# Shaping a minibinder against a bacterial EVE domain

A surface made largely of loops, with acidic and basic side chains interspersed among nonpolar ones, poses a problem of matching: a binder must cover the nonpolar patches while accommodating charges of both signs. The target here, a bacterial EVE domain-containing protein, presents such a surface.

Target sequence: MTSPSSATPRHWLMKSEPEECSIDDALAAPGATVPWTGVRNYQARNFMRDGMQVGDGVLFYHSSCAEPGIVGIARVASGTRADPTQFDPASPYHDPKSPPDAPRWLLLDVQALRKTRLLGLPELRQHPELAELRVLQKGSRLSITPVDQAHWDRIMALLGTKA

Starting design, a helical minibinder of 93 residues: MLRLKFFILERVEDLSPEELDILDKILEKMEMAQNNPDKAEFFEKRILKKVELLMNSKNKKVREYAKKLKSQIEDFFEEIAKAYKEYKKKKKQ

Folding the sequences together gives this model.
Amino acid sequence: MTSPSSATPRHWLMKSEPEECSIDDALAAPGATVPWTGVRNYQARNFMRDGMQVGDGVLFYHSSCAEPGIVGIARVASGTRADPTQFDPASPYHDPKSPPDAPRWLLLDVQALRKTRLLGLPELRQHPELAELRVLQKGSRLSITPVDQAHWDRIMALLGTKA
Amino acid sequence: MLRLKFFILERVEDLSPEELDILDKILEKMEMAQNNPDKAEFFEKRILKKVELLMNSKNKKVREYAKKLKSQIEDFFEEIAKAYKEYKKKKKQ
């Protein structure tokens, strides 16, 4: 059938500070779809530009909060476009050095599909088959990271077995 | 900013990955505030909320670190506010 492409990730983990946009905020948005604004790291921008495709699976991850971890399932809902907050002087994400004719920063839309139980960092660490998951690595600070199929399947199983 | 960055980096061994993520966000927001000093108050509020997460750590060393970090962050934002006030005075003239 279709052969898996080891060079093209189909699943992603995307960090959001719940104070800025929680899984509940995303689900309440029109069509449960939010523009993923505010990415200001070039490698994360490059994942959006060069790797992410409409329909890719997304682990919605709450970060920099009291209970960090996976809290929802989402999907990529659009291709990339310029992130308008880079040009808005009222935005905390304003970048006065970004040229309007060659914007540095991009966004895409993410559609929240469902809220899950919290699958927090302590629980994720209890599973040796997830040891290589990028979010568990010391020094891994990217807000967008790829999730391979085996990790995705294991996480989905964990999310489905808790009652 | 460089002095605060070295202070933060020297304490990395005591922090969990979750706490390191918090510090990374603090540093990111401090850089954004330096680049957007008219929004410093917005960033300071957000940063101090994140420092509270560290002050509630179960690790006593992290709580002590967080108290020192809070003081240095407040000094950093005081310096930004002073510099911005001086910039606004020159622009009015």
């Amino acid at each position: 059938m279709t052969s898996p492409s080891s060079a093209t990730p189909r699943h992603w983990l995307m960090k959001s500070e719940p104070e800025e946009c929680s899984i509940d905020d995303a689900l309440a948005a029109p069509g449960a779809t939010v523009p993923w604004t505010g990415v200001r790291n070039y490698q994360a921008r490059n994942f959006m530009r060069d790797g992410m495709q409409v329909g890719d699976g997304v682990l919605f991850y709450h970060s920099s909060c009291a209970e960090p971890g996976i809290v929802g399932i989402a999907r990529v809902a659009s291709g990339t476009r310029a992130d308008p907050t880079q040009f808005d002087p009222a935005s905390p994400y304003h970048d006065p050095k970004s040229p309007p004719d060659a914007p540095r920063w991009l966004l895409l839309d993410v559609q929240a599909l469902r809220k899950t139980r919290l699958l927090g960092l302590p629980e994720l660490r209890q599973h040796p088959e997830l040891a290589e998951l990028r979010v568990l690595q010391k020094g891994s600070r990217l807000s967008i990271t790829p999730v391979d199929q085996a990790h995705w399947d294991r996480i989905m199983a964990l999310l489905g077995t808790k009652a | 900013m460089l002095r605060l960055k070295f202070f933060i980096l020297e304490r990395v061994e005591d922090l969990s990955p979750e706490e390191l993520d918090i510090l990374d966000k603090i540093l990111e927001k401090m850089e954004m505030a330096q680049n957007n000093p008219d929004k410093a108050e917005f960033f300071e509020k957000r940063i101090l909320k994140k420092v509270e997460l560290l002050m509630n750590s179960k690790n006593k060393k992290v709580r002590e670190y967080a108290k020192k970090l809070k003081s240095q962050i407040e000094d950093f934002f005081e310096e930004i506010a002073k510099a911005y006030k001086e910039y606004k005075k020159k622009k009015k003239q």

All structures and binding outcomes here are computed predictions, not laboratory measurements. Each round swaps binder residues in the parent, the best design so far, and ranks the variant against it.

## Round 1: isoleucine in place of Arg46

Arg46 lies in the binder's second helix; its contacts are unknown because the starting design cannot be placed reliably on the target. The variant ranks lower and is dropped. It too lacks a dependable position, so contacts offer no explanation.

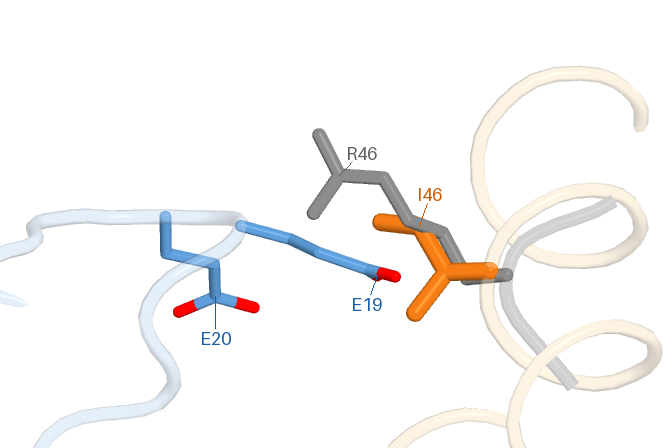
Isoleucine in place of binder Arg46 near target Glu19 and Glu20, with the old side chain gray, the new one orange and target residues blue. Only one of the repeated predictions is pictured each time, with dashes for its possible hydrogen bonds; some don't hold up in repeat predictions, and the text doesn't count them.

## Round 2: valine in place of Phe42

This swap trades an aromatic ring in the second helix, with no known partner, for a small branched side chain. It ranks lower, and Phe42 stays. The docking remains too uncertain to say why.

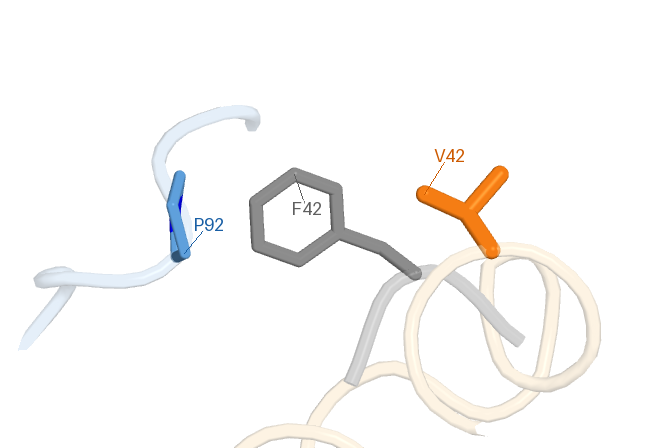
Valine in place of binder Phe42, near target Pro92.

## Round 3: leucine in place of Ile22

Ile22, in the first helix, likewise has no assignable contacts. Its isomer leucine ranks about level with the parent and is not adopted. The binding mode is still unresolved.

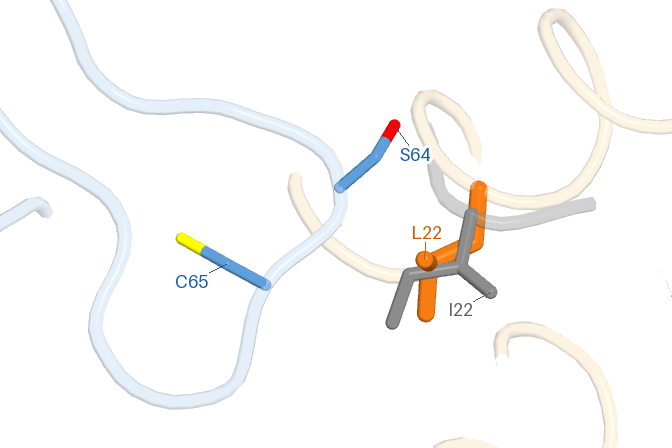
Leucine in place of binder Ile22, near target Ser64 and Cys65.

## Round 4: swaps at Glu18, Asp21, Ile22 and Lys49

The first helix receives isoleucine in place of Glu18, proline in place of Asp21 and methionine in place of Ile22; the second receives tyrosine in place of Lys49. None has an established partner. The set ranks lower and is discarded, again without a reliable placement. Proline can disrupt a helix, but its effect is not isolated here.

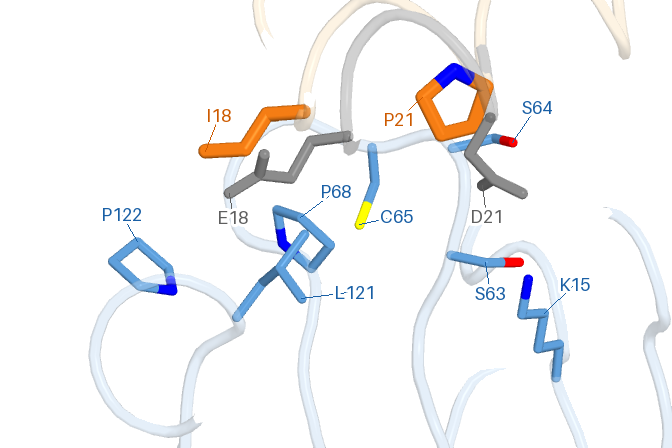
Isoleucine and proline in place of binder Glu18 and Asp21, near target Lys15, Ser64, Pro68 and Leu121.

## Round 5: glutamine in place of Glu18, methionine in place of Leu53

These swaps remove a charge from the first helix and alter a nonpolar side chain in the second, both with unknown contacts. The pair ranks lower, leaving the starting design as parent. No trustworthy complex emerges to suggest a cause.

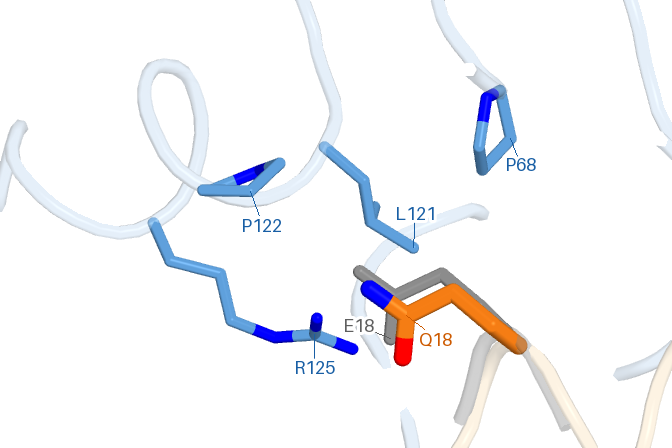
Glutamine in place of binder Glu18, near target Pro68, Leu121, Pro122 and Arg125.

## Round 6: histidine in place of Asp21

An imidazole ring replaces a first-helix carboxylate whose partners are undefined. The variant ranks higher and becomes the parent. The binder now docks with confidence, with His21 resting against target Lys15. That packing may help settle the helix, although there is no earlier complex for comparison.

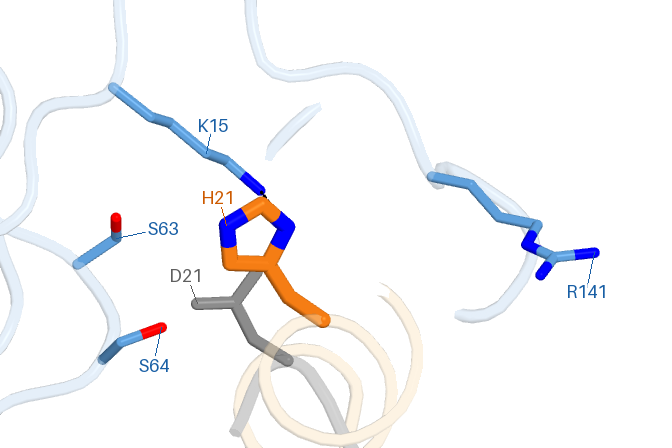
Histidine in place of binder Asp21, near target Lys15, Ser63, Ser64 and Arg141.

## Round 7: swaps at Pro17, Asp24, Phe42 and Arg46

This round puts lysine in place of Pro17, glutamate in place of Asp24, methionine in place of Phe42 and isoleucine in place of Arg46. In the parent, Pro17 packs against target Gln137 and Lys138, and Phe42 against target Pro92; Asp24 and Arg46 form salt bridges with target Arg141 and Glu20, respectively.

The variant ranks far lower and is dropped. Its placement is no longer reliable. Lysine beside target Lys138, or the loss of arginine's charge, could contribute, but the causes cannot be separated.

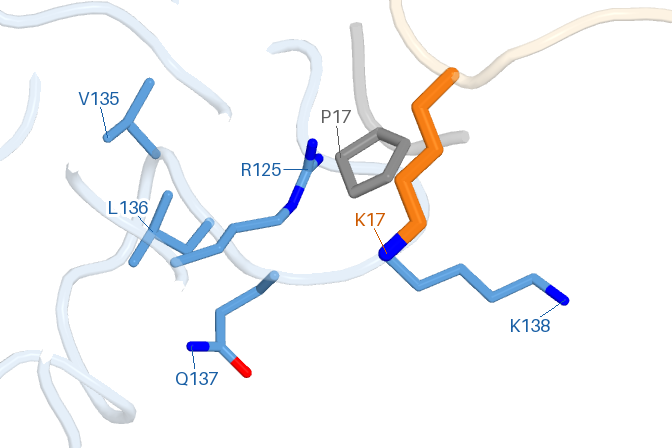
Lysine in place of binder Pro17, near target Arg125, Leu136, Gln137 and Lys138.

## Round 8: swaps at Pro17, Met30, Met32 and Phe43

Valine goes in place of Pro17, beside target Gln137 and Lys138, and leucine in place of Met30, Met32 and Phe43. Met30 has no consistent partner, Met32 lies against target Tyr93, and Phe43 against target Pro92.

The ranking is essentially unchanged, so the parent stands. Val17 additionally reaches target Leu136 and Leu32 retains the tyrosine contact, but Leu43 only grazes the proline. Gains and losses may cancel.

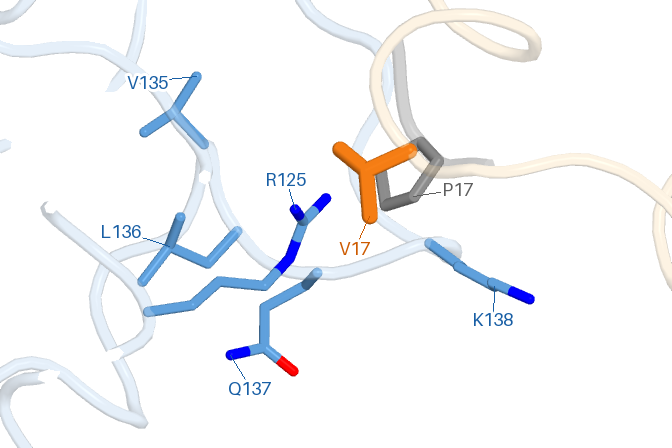
Valine in place of binder Pro17, near target Leu136, Gln137 and Lys138.

## Round 9: tyrosine in place of Lys29

Lys29, in the first helix, forms a salt bridge with target Glu20. With tyrosine the design ranks higher and takes over as parent. Tyr29 hydrogen-bonds to target Glu17, while binder Met32 and Lys39 gain packing against target Arg40 and Pro92, respectively. The rigid ring may position a donor for the acidic loop better than flexible lysine does.

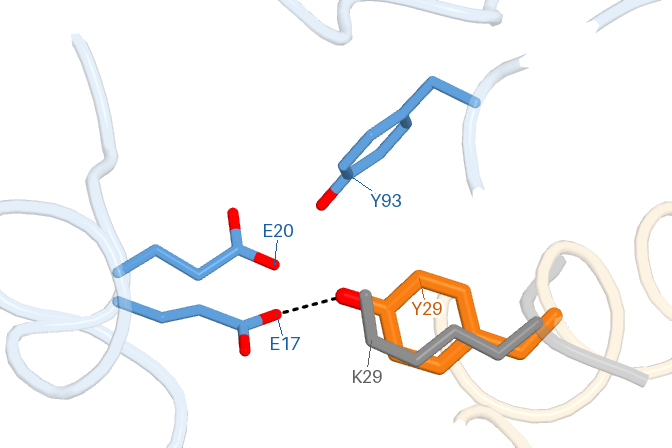
Tyrosine in place of binder Lys29, near target Glu17, Glu20 and Tyr93.

## Round 10: glutamate in place of Leu20, aspartate in place of Glu28

Both swaps fall in the first helix, where Leu20 packs against target Lys138 and Arg141, and Glu28 brushes target Gly38 and Arg40. The pair ranks far lower and is not kept.

Binder Glu20 forms a salt bridge with target Lys138 and a hydrogen bond to the backbone of target Gly139, but Asp28 finds no lasting partner. Binder Pro17 and His21 also lose some packing. The helix may sit less well, though neither swap can be blamed individually.

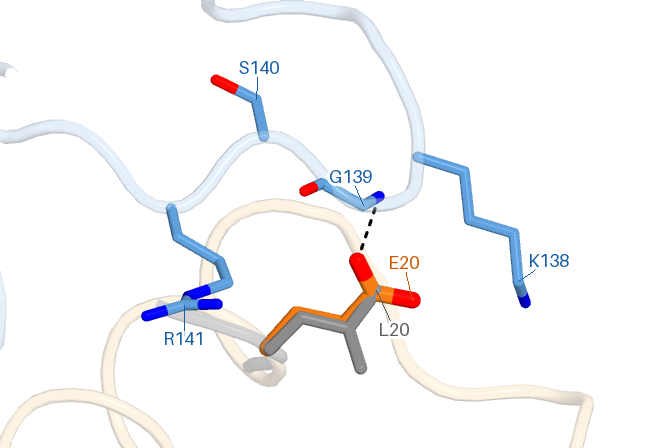
Glutamate in place of binder Leu20, near target Lys138, Gly139, Ser140 and Arg141.

## Round 11: swaps at Pro17, His21, Asp24 and Glu52

The swaps are valine in place of Pro17, aspartate in place of His21, asparagine in place of Asp24 and alanine in place of Glu52. On the target, Pro17 touches Leu136 through Lys138, His21 touches Lys15, Ser143 and the Arg141 backbone, and Asp24 pairs with Arg141. Binder Glu52 has no regular contact.

Together they rank higher, and all are carried forward. Val17 reaches target Leu121 as well as Leu136 and Lys138. The restored Asp21 forms a salt bridge with target Lys15 and a backbone hydrogen bond with target Ser64. Asn24 packs against target Arg141, Ala52 stays off the interface, and binder Glu18 gains a salt bridge with target Arg125. Nonpolar packing and charge pairing probably cooperate; histidine is evidently dispensable in this setting.

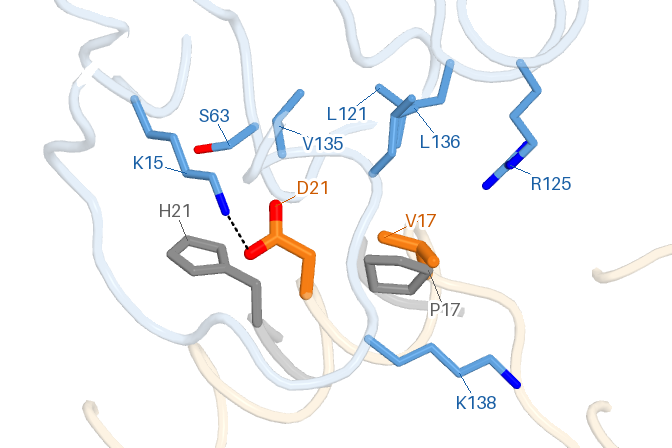
Valine and aspartate in place of binder Pro17 and His21, near target Lys15, Leu121, Leu136 and Lys138.

## Round 12: leucine in place of Ile80

Ile80, in the third helix, makes no persistent contact with the target. The swap ranks about the same and is set aside. Leu80 is also clear of the interface, which likely explains the indifference.

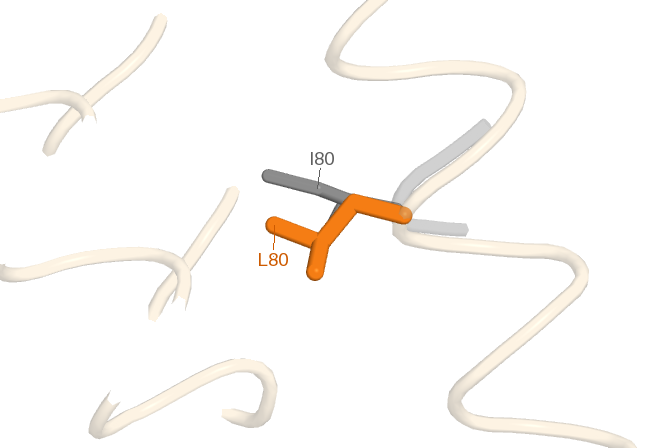
Leucine in place of binder Ile80, with no target residue close enough to draw.

## Round 13: aspartate in place of Leu27

Leu27, in the first helix, only skims target Arg141. Aspartate ranks lower, and the parent is retained. Asp27 does form a salt bridge with that arginine, but binder Val17 loses contact with target Leu136. The short side chain may reach its partner at some cost to the helix's seating.

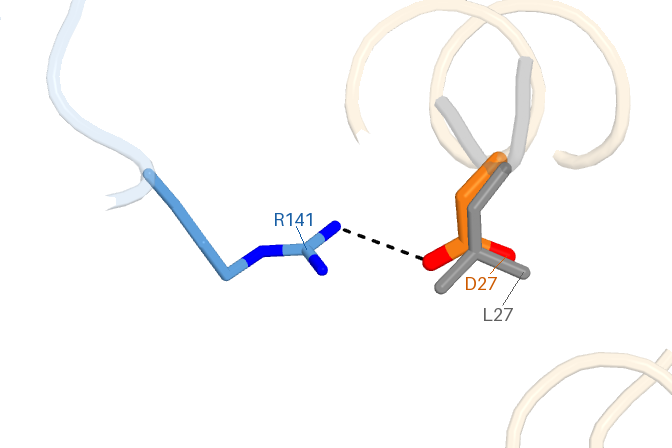
Aspartate in place of binder Leu27, near target Arg141.

## Round 14: glutamate in place of Leu20 and Leu27

In the parent, Leu20 rests on target Lys138 and Leu27 lightly meets target Arg141. The double swap ranks higher and becomes the parent. Binder Glu20 keeps the lysine packing and hydrogen-bonds to the backbone of target Gly139, while Glu27 forms a salt bridge with the arginine.

Glutamate's greater reach may suit position 27 better than aspartate's, though the swaps are not separated. Binder Glu20 also appeared in round 10, so its value may depend on its neighbors.

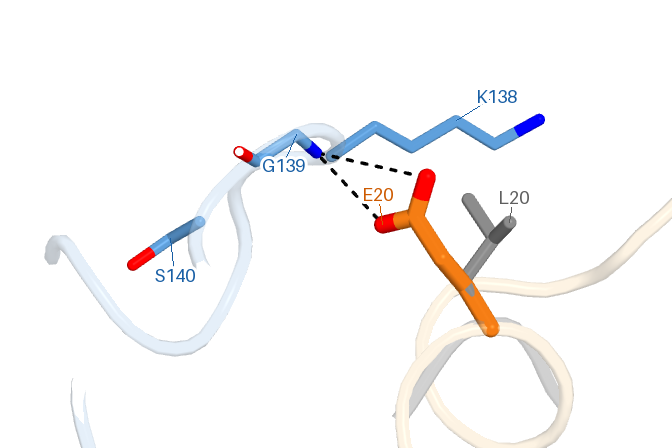
Glutamate in place of binder Leu20, near target Lys138, Gly139 and Ser140.

## Round 15: swaps at Val17, Glu27, Met32 and Lys49

This variant has isoleucine in place of Val17, methionine in place of Glu27, glutamine in place of Met32 and aspartate in place of Lys49. Val17 packs against target Leu121, Leu136 and Lys138, and Met32 against target Tyr93. Glu27 and Lys49 form salt bridges with target Arg141 and Glu19, respectively.

The combination ranks lower and is dropped. Ile17 preserves the packing, but Gln32 makes only glancing contacts, and Met27 and Asp49 disengage. Binder Tyr29 also loses its hydrogen bond. The broken charge pairs are a plausible cause, especially with a carboxylate introduced near the target's acidic loop.

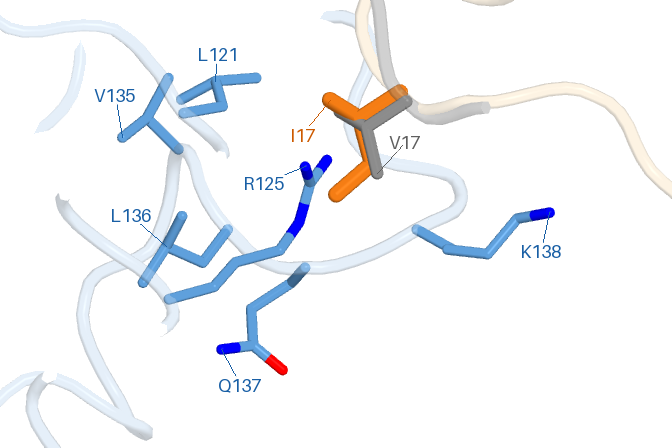
Isoleucine in place of binder Val17, near target Leu121, Leu136, Gln137 and Lys138.

## Round 16: swaps at Asp21, Ile22, Lys39 and Arg46

Here glutamine stands in place of Asp21, threonine in place of Ile22, asparagine in place of Lys39 and lysine in place of Arg46. Asp21 pairs with target Lys15, and Ile22 touches target Ser64. Lys39, in a binder loop, lies along target Pro89 through Pro92, while Arg46 bridges target Glu19 and Glu20.

The result ranks far lower, and the parent holds. Gln21 leaves the lysine for the backbone of target Gln137, Thr22 loses contact, and Asn39 covers less of the target loop. Lys46 still pairs with the target's glutamates, suggesting that the damage may lie among the other swaps.

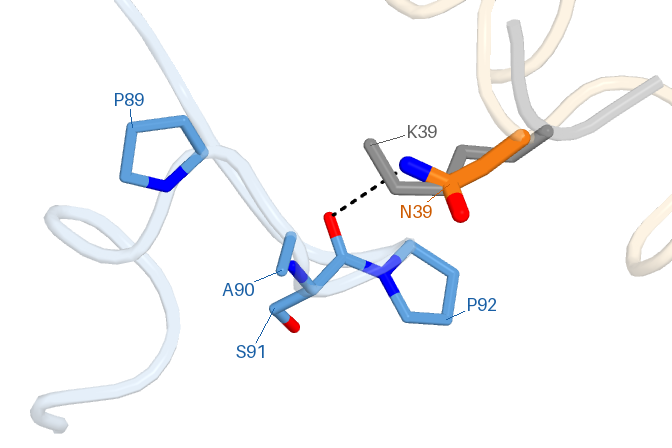
Asparagine in place of binder Lys39, near target Pro89, Ala90, Ser91 and Pro92.

## What the predictions favor

The best design comes from round 14 and ranks far higher than the start, with a confidently predicted interface. It differs from the start at Val17, Glu20, Asn24, Glu27, Tyr29 and Ala52.

Its sequence is: MLRLKFFILERVEDLSVEEEDILNKIEEYMEMAQNNPDKAEFFEKRILKKVALLMNSKNKKVREYAKKLKSQIEDFFEEIAKAYKEYKKKKKQ

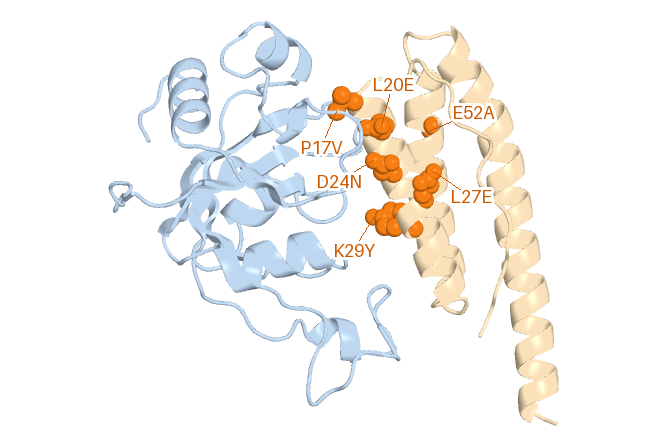
The whole final complex, with the target pale blue, the binder pale orange and side chains that differ from the start as orange spheres.

Along the binder's first helix, the predictions favor a compact nonpolar residue at position 17 against target Leu121 and Leu136, followed by acidic and polar groups facing the target's basic side. Binder Glu18 meets target Arg125, Asp21 meets target Lys15, Glu20 meets target Lys138 and Gly139, and Asn24 and Glu27 meet target Arg141.

The target's Glu17, Glu19 and Glu20 call for donors and positive charge, supplied by binder Tyr29, Lys25, Arg46, Lys49 and Lys50. Target Pro92 and Tyr93 are covered by the binder's bulky Phe42, Phe43 and Met32 and the long chain of Lys39.

The predictions discourage aspartate at binder position 27 and, less certainly because the swaps came in groups, lysine at 17, shorter side chains at 22, 28 and 39, and loss of positive charge at 46 or 49. A new salt bridge alone does not ensure better predicted binding; it appears to help most when the surrounding packing survives.